# Antibody mutations at the interface with ribosomal protein eL30

The target was archaeal large ribosomal subunit protein eL30, or possibly one domain of it: MAVDISKEIRRAVDSGKTVFGLKQSSKSVLTGSGKLLIVAGNTPAKIREKAIGEAGVSSIPVYEFNGSGLELGSVCGKPFTVSLMVVEDEGKSKVVEAVTKKAVKAK

The starting antibody Fv had a heavy chain (HC) and a light chain (LC), each numbered sequentially: VH: QVQLVQSGAEVKKPGASVKVSCKASGYTFTSYDMHWVRQAPGQGLEWMGYILTKTGKTKYNEKFKGKATMTSDTSASTAYMELSSLRSDDTAVYYCARNADRGGDALAYWGQGTTVTVSS VL: DIVMTQSPSTLSASVGDRVTITCKASQSVEEKLAWYQQKPGKAPKLLISDAEYLASGVPSRFSGSGSGTEFTLTISSLQPDDFATYFCQQYYLPPWTFGQGTKLEIK

Folding the sequences together gives this model.
Amino acid sequence: MAVDISKEIRRAVDSGKTVFGLKQSSKSVLTGSGKLLIVAGNTPAKIREKAIGEAGVSSIPVYEFNGSGLELGSVCGKPFTVSLMVVEDEGKSKVVEAVTKKAVKAK
Amino acid sequence: QVQLVQSGAEVKKPGASVKVSCKASGYTFTSYDMHWVRQAPGQGLEWMGYILTKTGKTKYNEKFKGKATMTSDTSASTAYMELSSLRSDDTAVYYCARNADRGGDALAYWGQGTTVTVSS
Amino acid sequence: DIVMTQSPSTLSASVGDRVTITCKASQSVEEKLAWYQQKPGKAPKLLISDAEYLASGVPSRFSGSGSGTEFTLTISSLQPDDFATYFCQQYYLPPWTFGQGTKLEIK
């Protein structure tokens, strides 16, 4: 059954705990608070590689959002651009579960 | 090579409307958003809004709501901006611009600009 | 709206000089700041994205720094081709806004 990841991202924002931006995302990942790193598709390569590397060290799954930071912001119901975000508590969403099933094939 | 080619200069009377086109090539049109930026003579740059080419959804700078209408035709890889009820202070160069591949929504690719002159 | 204020408005300098242009935001824009160069009759050209990342094809004498509310563009050794007007732009919170511009004149 296909899961609408965008809807689950929004549900996580609405019902759980998420942080946005480079500084907050890095802190969340490196301190072990984060459960899922989400990266916008147009995130600059150096920023993307650093964030993914940090998530790897902390054993946090990564979802690369198929869209721009403007679109990811819109998905989250936020007026600002979101290049990086971290789900710390998925709340009522299935976003972490859905991504970890798909992320098995991500390299 | 990414290219954005805009329609030619326009001279209009007050109260008329104009539709500026921006034809994109060198990339998948629906994978990136299109922004519109204006520059009045001797002035700085003003962001007018964007269209999400994938969905057709728009976000306008409040200053231009009711003045500008942004659309796109994905089969023609072309974005459009229509300006209505033109006034002399709508005289400007209008640019389309696409976000960067890796620049996090910085505007890396710009059309050559379309000069719209509204004569009193 | 986030107001972007550049200083100075006009700068005169000689070939070989180091020049610095400052951009101040009325509230934090994190690192979501670009610098553009514009020559008369031409479209703006992206120089720097995300405060410090040099755009493709831009000479290494250009550099950017800053985060939050204060940002700088530095040209380490001014060349004749650098005569232009420079704009900063935030893309953190819509509406995206530009600084008023800094005209760089070569003595």

All structures and outcomes described here came from computation, and none was measured.

## HC A100L + LC E30Q

The first variant combined HC A100L with LC E30Q and was predicted to impair binding relative to the reference, the best design so far, which here was the starting Fv. HC Ala100 in CDR-H3 had made no persistent target contact, while LC Glu30 in CDR-L1 had grazed target Phe20, Gly21 and Leu22. The variant could not be placed reliably on the target, and the effect of added bulk could not be separated from that of lost charge.

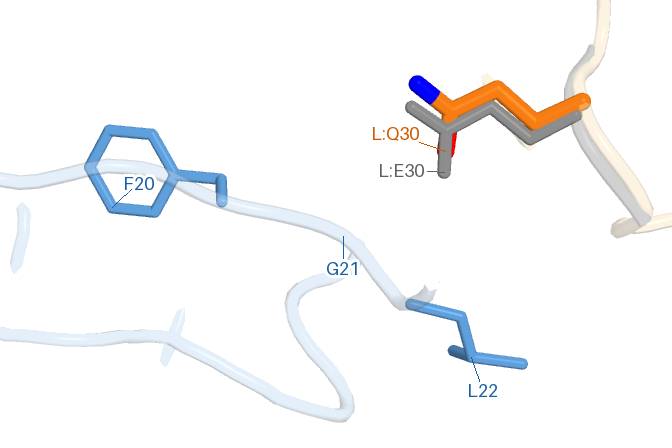
LC E30Q superimposed on the reference pose, with the old side chain in gray, the new one in orange and target Phe20, Gly21 and Leu22 in blue. The close-ups each come from a single predicted structure, whose polar contacts are dashed; the text follows the consensus of the predictions, so the two can differ.

## LC L93S

Predicted binding was reduced by LC L93S. Leu93 in CDR-L3 had rested against Pro79 and Phe80 in a target loop, whereas the serine variant had no dependable binding mode. Proline and phenylalanine rings offer a nonpolar surface that suits leucine, and a short, polar serine probably covered too little of it.

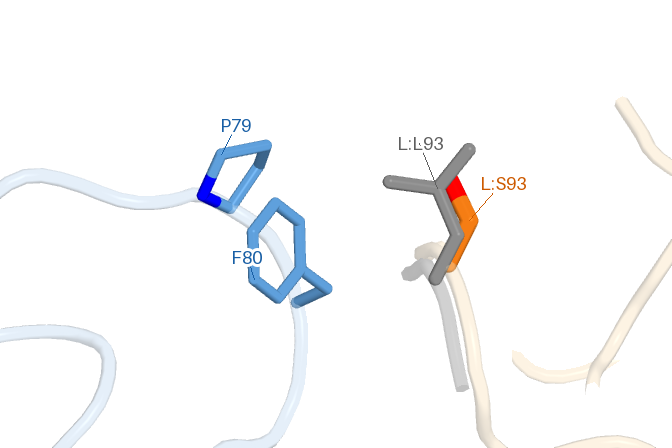
LC L93S superimposed on the reference pose, beside target Pro79 and Phe80.

## HC G104S

HC G104S came out behind in the prediction. Gly104 in CDR-H3 had made only glancing contact with target Asn42, and with serine the arrangement of the complex became uncertain. Glycine fits tight spaces and adopts backbone angles that are costly for other residues, so either property may have mattered here.

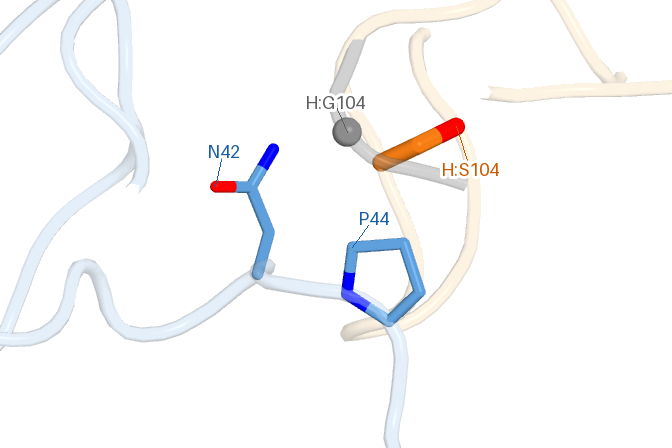
HC G104S with target Asn42 and Pro44.

## HC R102I

The mutation HC R102I was predicted to destabilize the complex. Arg102 in CDR-H3 had only brushed target Asn42, and no trustworthy contacts could be assigned to the isoleucine. A long, flexible cation had given way to a β-branched hydrocarbon, which may have been a poor match for the polar groups of this target loop.

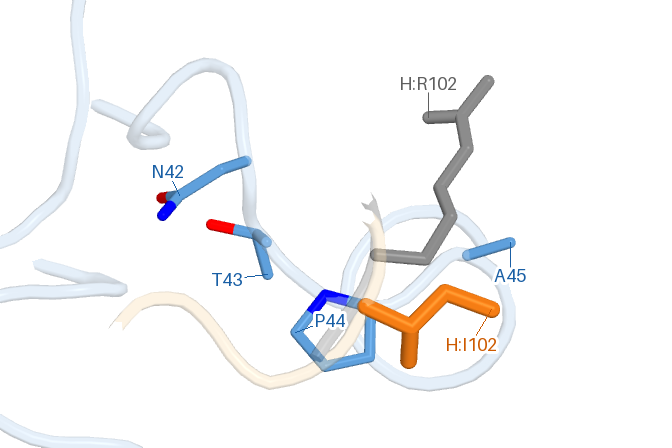
HC R102I overlaid on the reference pose, near target Asn42, Thr43, Pro44 and Ala45.

## LC Y92L

With LC Y92L, predicted binding was reduced. Tyr92 in CDR-L3 had lain against target Phe80 and shared a main-chain hydrogen bond with target Thr81. The variant's placement was uncertain. Leucine could in principle make the same backbone bond, which suggested that the tyrosine side chain itself contributed, through packing or by supporting the loop.

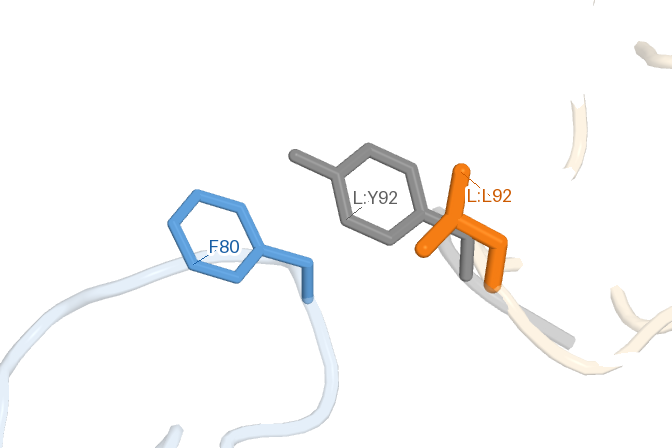
LC Y92L beside target Phe80.

## HC K54N

HC K54N was predicted to impair binding. Lys54 in CDR-H2 had been just within reach of Glu71 on a target helix, and the asparagine variant gave no reliable model of the complex. Opposite charges attract even without close contact, so the shorter, neutral side chain may have given up a useful electrostatic interaction.

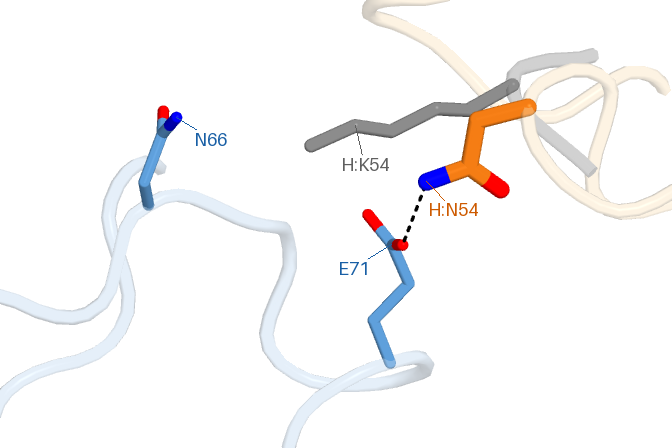
HC K54N with target Asn66 and Glu71.

## LC Y53R

The LC Y53R variant fell behind the reference in the prediction. Tyr53 in CDR-L2 had leaned on the helical target residues Lys46 and Ile47, but where arginine would lie remained unresolved. An aromatic ring can cover both isoleucine and the hydrocarbon stem of lysine. Arginine probably matched that surface less well, and would also have brought positive charge near the lysine.

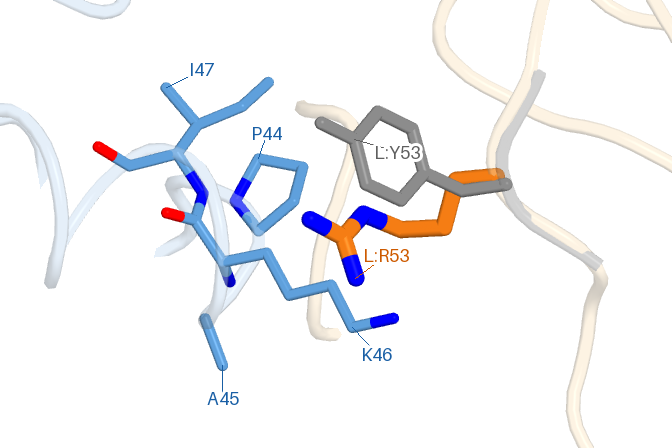
LC Y53R overlaid on the reference pose, with target Pro44, Ala45, Lys46 and Ile47.

## LC E30K

The charge reversal LC E30K was predicted to destabilize the complex. Glu30 had only skimmed target Phe20, Gly21 and Leu22, and the variant could not be positioned with confidence, so the contacts did not explain the result. Both this variant and the earlier one containing LC E30Q removed the acid, consistent with a role for negative charge at this edge of the interface.

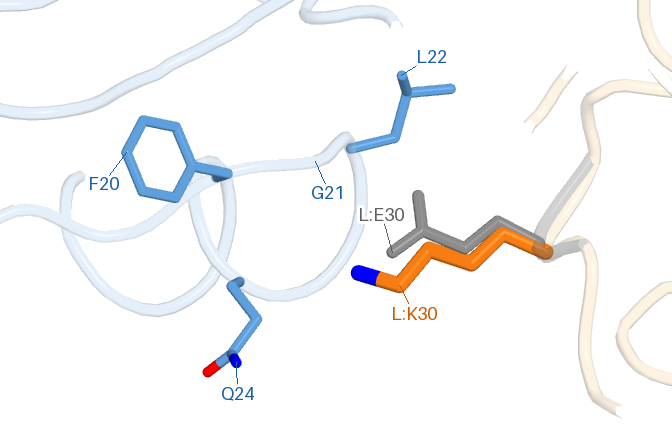
LC E30K superimposed on the reference pose, near target Phe20, Gly21, Leu22 and Gln24.

## LC Y53W

LC Y53W reduced predicted binding. The tyrosine's contacts with target Lys46 and Ile47 gave way to an uncertain binding mode, although the side chain remained aromatic. Together with the arginine result, this suggested that the site favored the particular size and shape of tyrosine, or perhaps its hydroxyl.

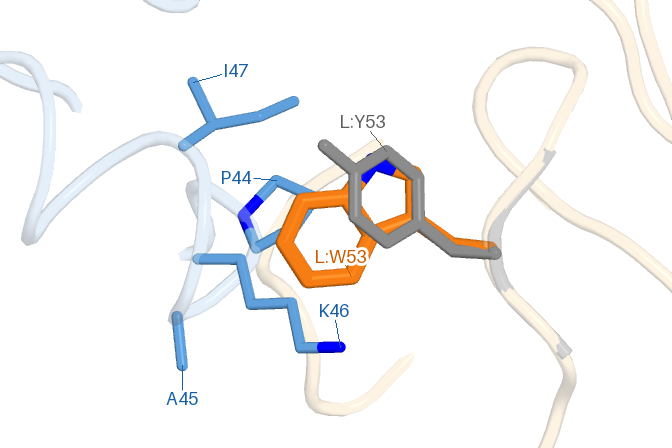
LC Y53W overlaid on the reference pose, with target Pro44, Ala45, Lys46 and Ile47.

## HC D105W + LC K32L

Together, HC D105W and LC K32L were predicted to impair binding. HC Asp105 had sat against target Leu70, and LC Lys32 had formed a hydrogen bond to target Ser83. No dependable geometry emerged for the variant. A leucine side chain cannot donate that bond, and tryptophan may have crowded CDR-H3, but neither mutation was tested alone.

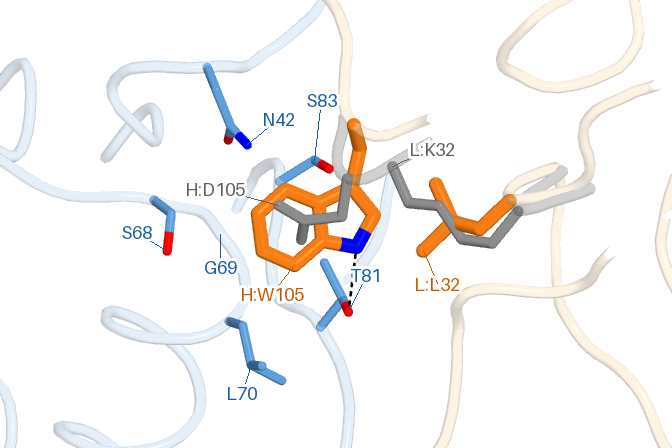
HC D105W + LC K32L among target Asn42, Ser68, Gly69, Leu70, Thr81 and Ser83.

## LC Y92R

LC Y92R came out behind in the prediction. Tyrosine had engaged target Phe80 and the backbone of Thr81, whereas the arginine variant had no well-defined placement. With both a hydrophobic and a charged replacement disfavored, the fit of the tyrosine ring beside target Phe80 seemed a plausible common explanation.

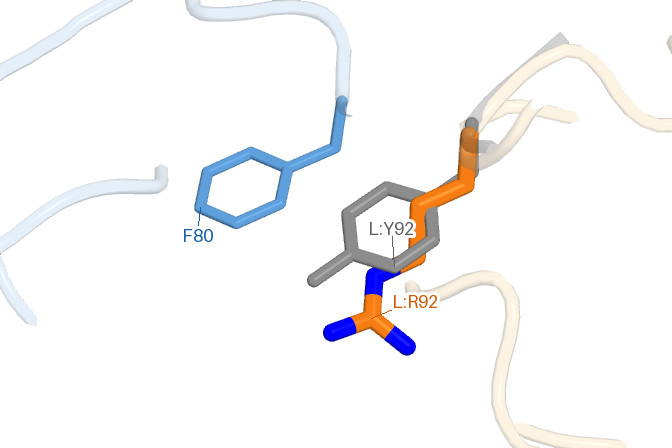
LC Y92R superimposed on the reference pose, beside target Phe80.

## HC R102K

HC R102K was predicted to improve binding, and the variant became the reference. Where arginine had only brushed target Asn42, lysine donated a hydrogen bond to the backbone of target Gly41. Nearby, the backbone of HC Gly104 gained a hydrogen bond to target Asn42, and HC Asp105 settled against target Gly69. HC Asp33 also came close to target Glu71, a potentially repulsive pairing that did not cancel the gain.

Unlike isoleucine, lysine preserved charge and flexibility. Its tip, more compact than that of arginine, may have reached the backbone carbonyl more easily and let CDR-H3 sit closer.

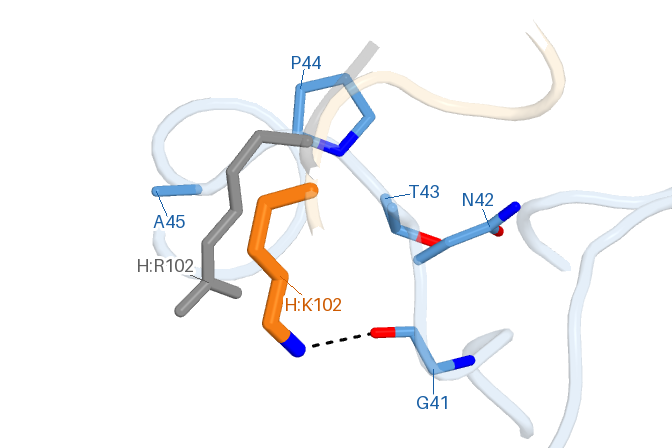
HC R102K with target Gly41, Asn42, Thr43, Pro44 and Ala45.

## HC A106G + LC P94L

Predicted binding was greatly improved by HC A106G + LC P94L, and both joined HC R102K in the reference. HC residue 106 made no persistent target contact as either alanine or glycine. In CDR-L3, Pro94 had only grazed target Pro79, whereas Leu94 formed a main-chain hydrogen bond with it and nestled against target Leu70.

Proline lacks an amide hydrogen, so its replacement supplied a backbone donor as well as a longer nonpolar side chain. This offered a plausible explanation, but glycine might also have relaxed CDR-H3, and the gain could be credited only to the pair.

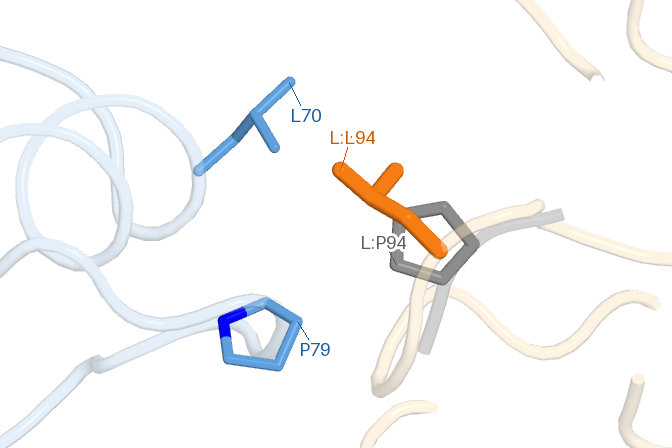
LC P94L with target Leu70 and Pro79.

## HC Y32N

HC Y32N was predicted to stabilize the complex and was carried into the reference. Neither tyrosine nor asparagine at this CDR-H1 position had a lasting contact with the target, so direct contacts did not account for the gain. An indirect effect on the loop, which also carried HC Asp33, was possible.

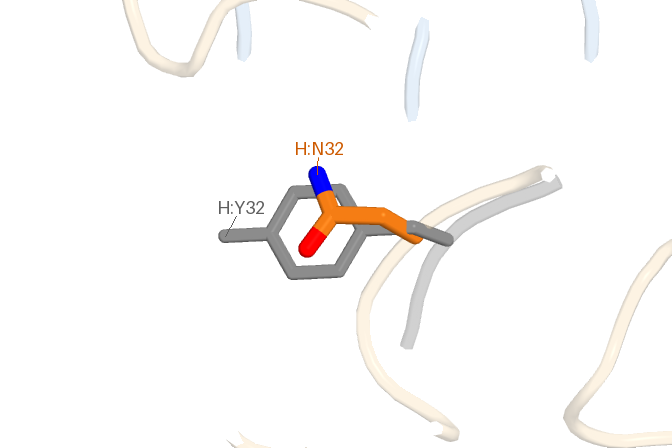
HC Y32N, with no target residue near enough to be drawn.

## HC D105Y

HC D105Y came out far behind in the prediction. In the current reference, Asp105 lay against target Gly69 and formed hydrogen bonds to target Asn42 and the backbone of Leu70. Tyrosine touched target Asn42, Ser68, Gly69 and Thr81 but made neither bond. HC Gly103 also lost its main-chain hydrogen bond with target Asn42, and LC Tyr53 lost contact with target Pro44.

A small carboxylate suits the exposed amide groups at the beginning of a helix, where target Leu70 lay. The ring's packing apparently could not replace these polar interactions, and its bulk may have shifted neighboring loops.

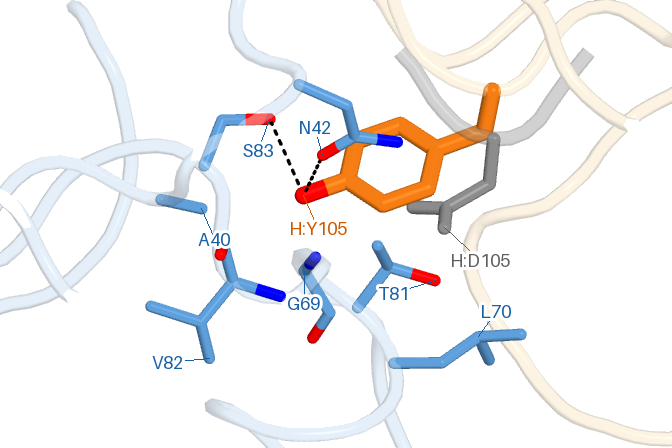
HC D105Y among target residues including Asn42, Gly69, Leu70 and Thr81.

## HC G104A + LC Y91F

The combination HC G104A + LC Y91F was predicted to impair binding severely. Both positions kept their backbone hydrogen bonds, HC Ala104 with target Asn42 and LC Phe91 with target Thr81, but HC Lys102 lost its bond to the backbone of target Gly41. The added methyl group may have disturbed CDR-H3, in keeping with the earlier result for HC G104S. A cost from removing the LC Tyr91 hydroxyl could not be excluded.

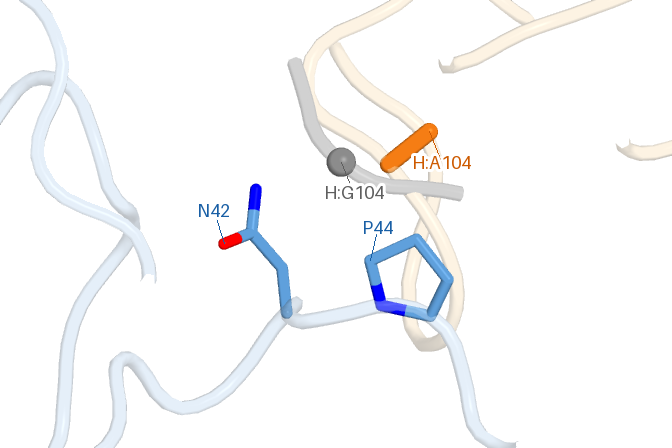
HC G104A with target Asn42 and Pro44.

## HC D105S

Predicted binding was sharply reduced by HC D105S. Aspartate had bridged target Asn42 and the helix at Gly69 and Leu70, while the serine variant could not be placed reliably. Since small and large replacements both fared badly, crowding alone was an unlikely explanation. The position probably depended on the reach, charge and paired acceptor oxygens of the carboxylate.

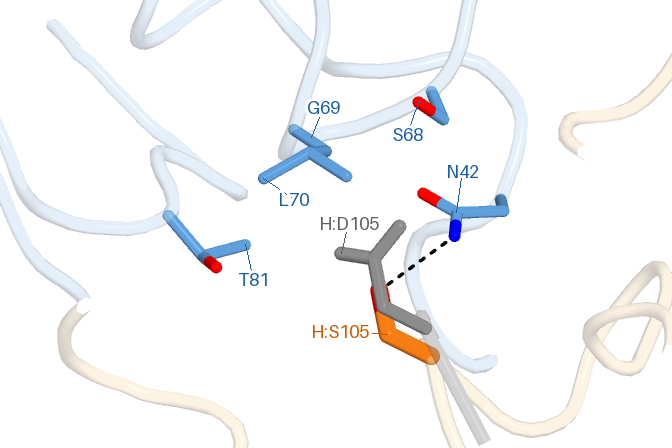
HC D105S with target Asn42, Ser68, Gly69, Leu70 and Thr81.

## HC D33H + LC Y92F

HC D33H + LC Y92F was predicted to destabilize the complex greatly. HC Asp33 had hydrogen-bonded to target Ser68 despite lying near the like charge of Glu71. LC Tyr92 had contacted target Phe80 and bonded through its backbone to Thr81. The variant's binding mode was uncertain. Any relief of repulsion may have been outweighed by disturbing the bond to target Ser68, by losing the tyrosine hydroxyl, or by both.

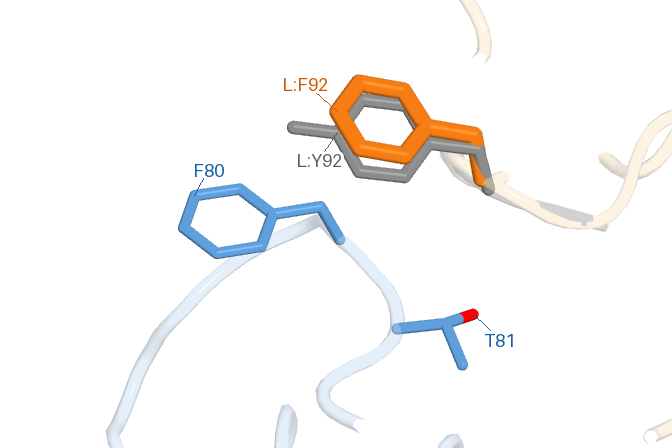
LC Y92F overlaid on the reference pose, beside target Phe80 and Thr81.

## The final design and what the predictions favor

The best design carried HC Y32N + HC R102K + HC A106G + LC P94L. It had a confidently modelled interface and came out far ahead of the starting Fv in the prediction.

Its sequence was: VH: QVQLVQSGAEVKKPGASVKVSCKASGYTFTSNDMHWVRQAPGQGLEWMGYILTKTGKTKYNEKFKGKATMTSDTSASTAYMELSSLRSDDTAVYYCARNADKGGDGLAYWGQGTTVTVSS VL: DIVMTQSPSTLSASVGDRVTITCKASQSVEEKLAWYQQKPGKAPKLLISDAEYLASGVPSRFSGSGSGTEFTLTISSLQPDDFATYFCQQYYLLPWTFGQGTKLEIK

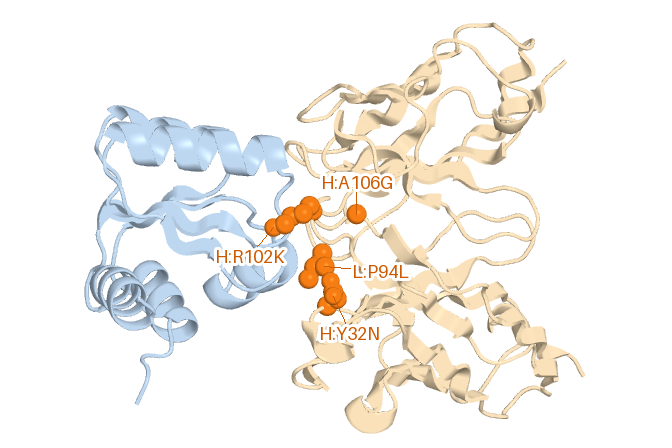
The whole final complex, with the target in pale blue, the binder in pale orange and side chains that differ from the start as orange spheres.

Around target Leu70, Pro79 and Phe80, the predictions favor nonpolar and aromatic side chains. HC Tyr50, LC Leu94 and LC Trp96 meet Leu70, while LC Tyr92 and Leu93 cover the two rings. Backbone hydrogen bonds from LC residues 91, 92 and 94 secure the target loop at Thr81 and Pro79, which argues against proline at LC 94. At target Pro44, Lys46 and Ile47, LC Tyr53 is preferred to arginine or tryptophan.

Around target Gly41 and Asn42, the predictions favor a closely fitting, polar CDR-H3: lysine at HC 102, glycines at HC 103 and 104 that bond through their backbones, and aspartate at HC 105 to link Asn42 with the backbone of Leu70. Hydrogen bonds from HC Asp33 to target Ser68 and from LC Lys32 to target Ser83 extend this polar network. The favored design also has smaller residues at HC 32 and 106, although neither makes steady contact.

The changes to avoid, on these predictions, are replacing HC Asp105, adding a side chain at HC 104, trading LC Leu93 for a small polar residue, exchanging LC Tyr53 or Tyr92, and giving up the peripheral charges of LC Glu30 and HC Lys54.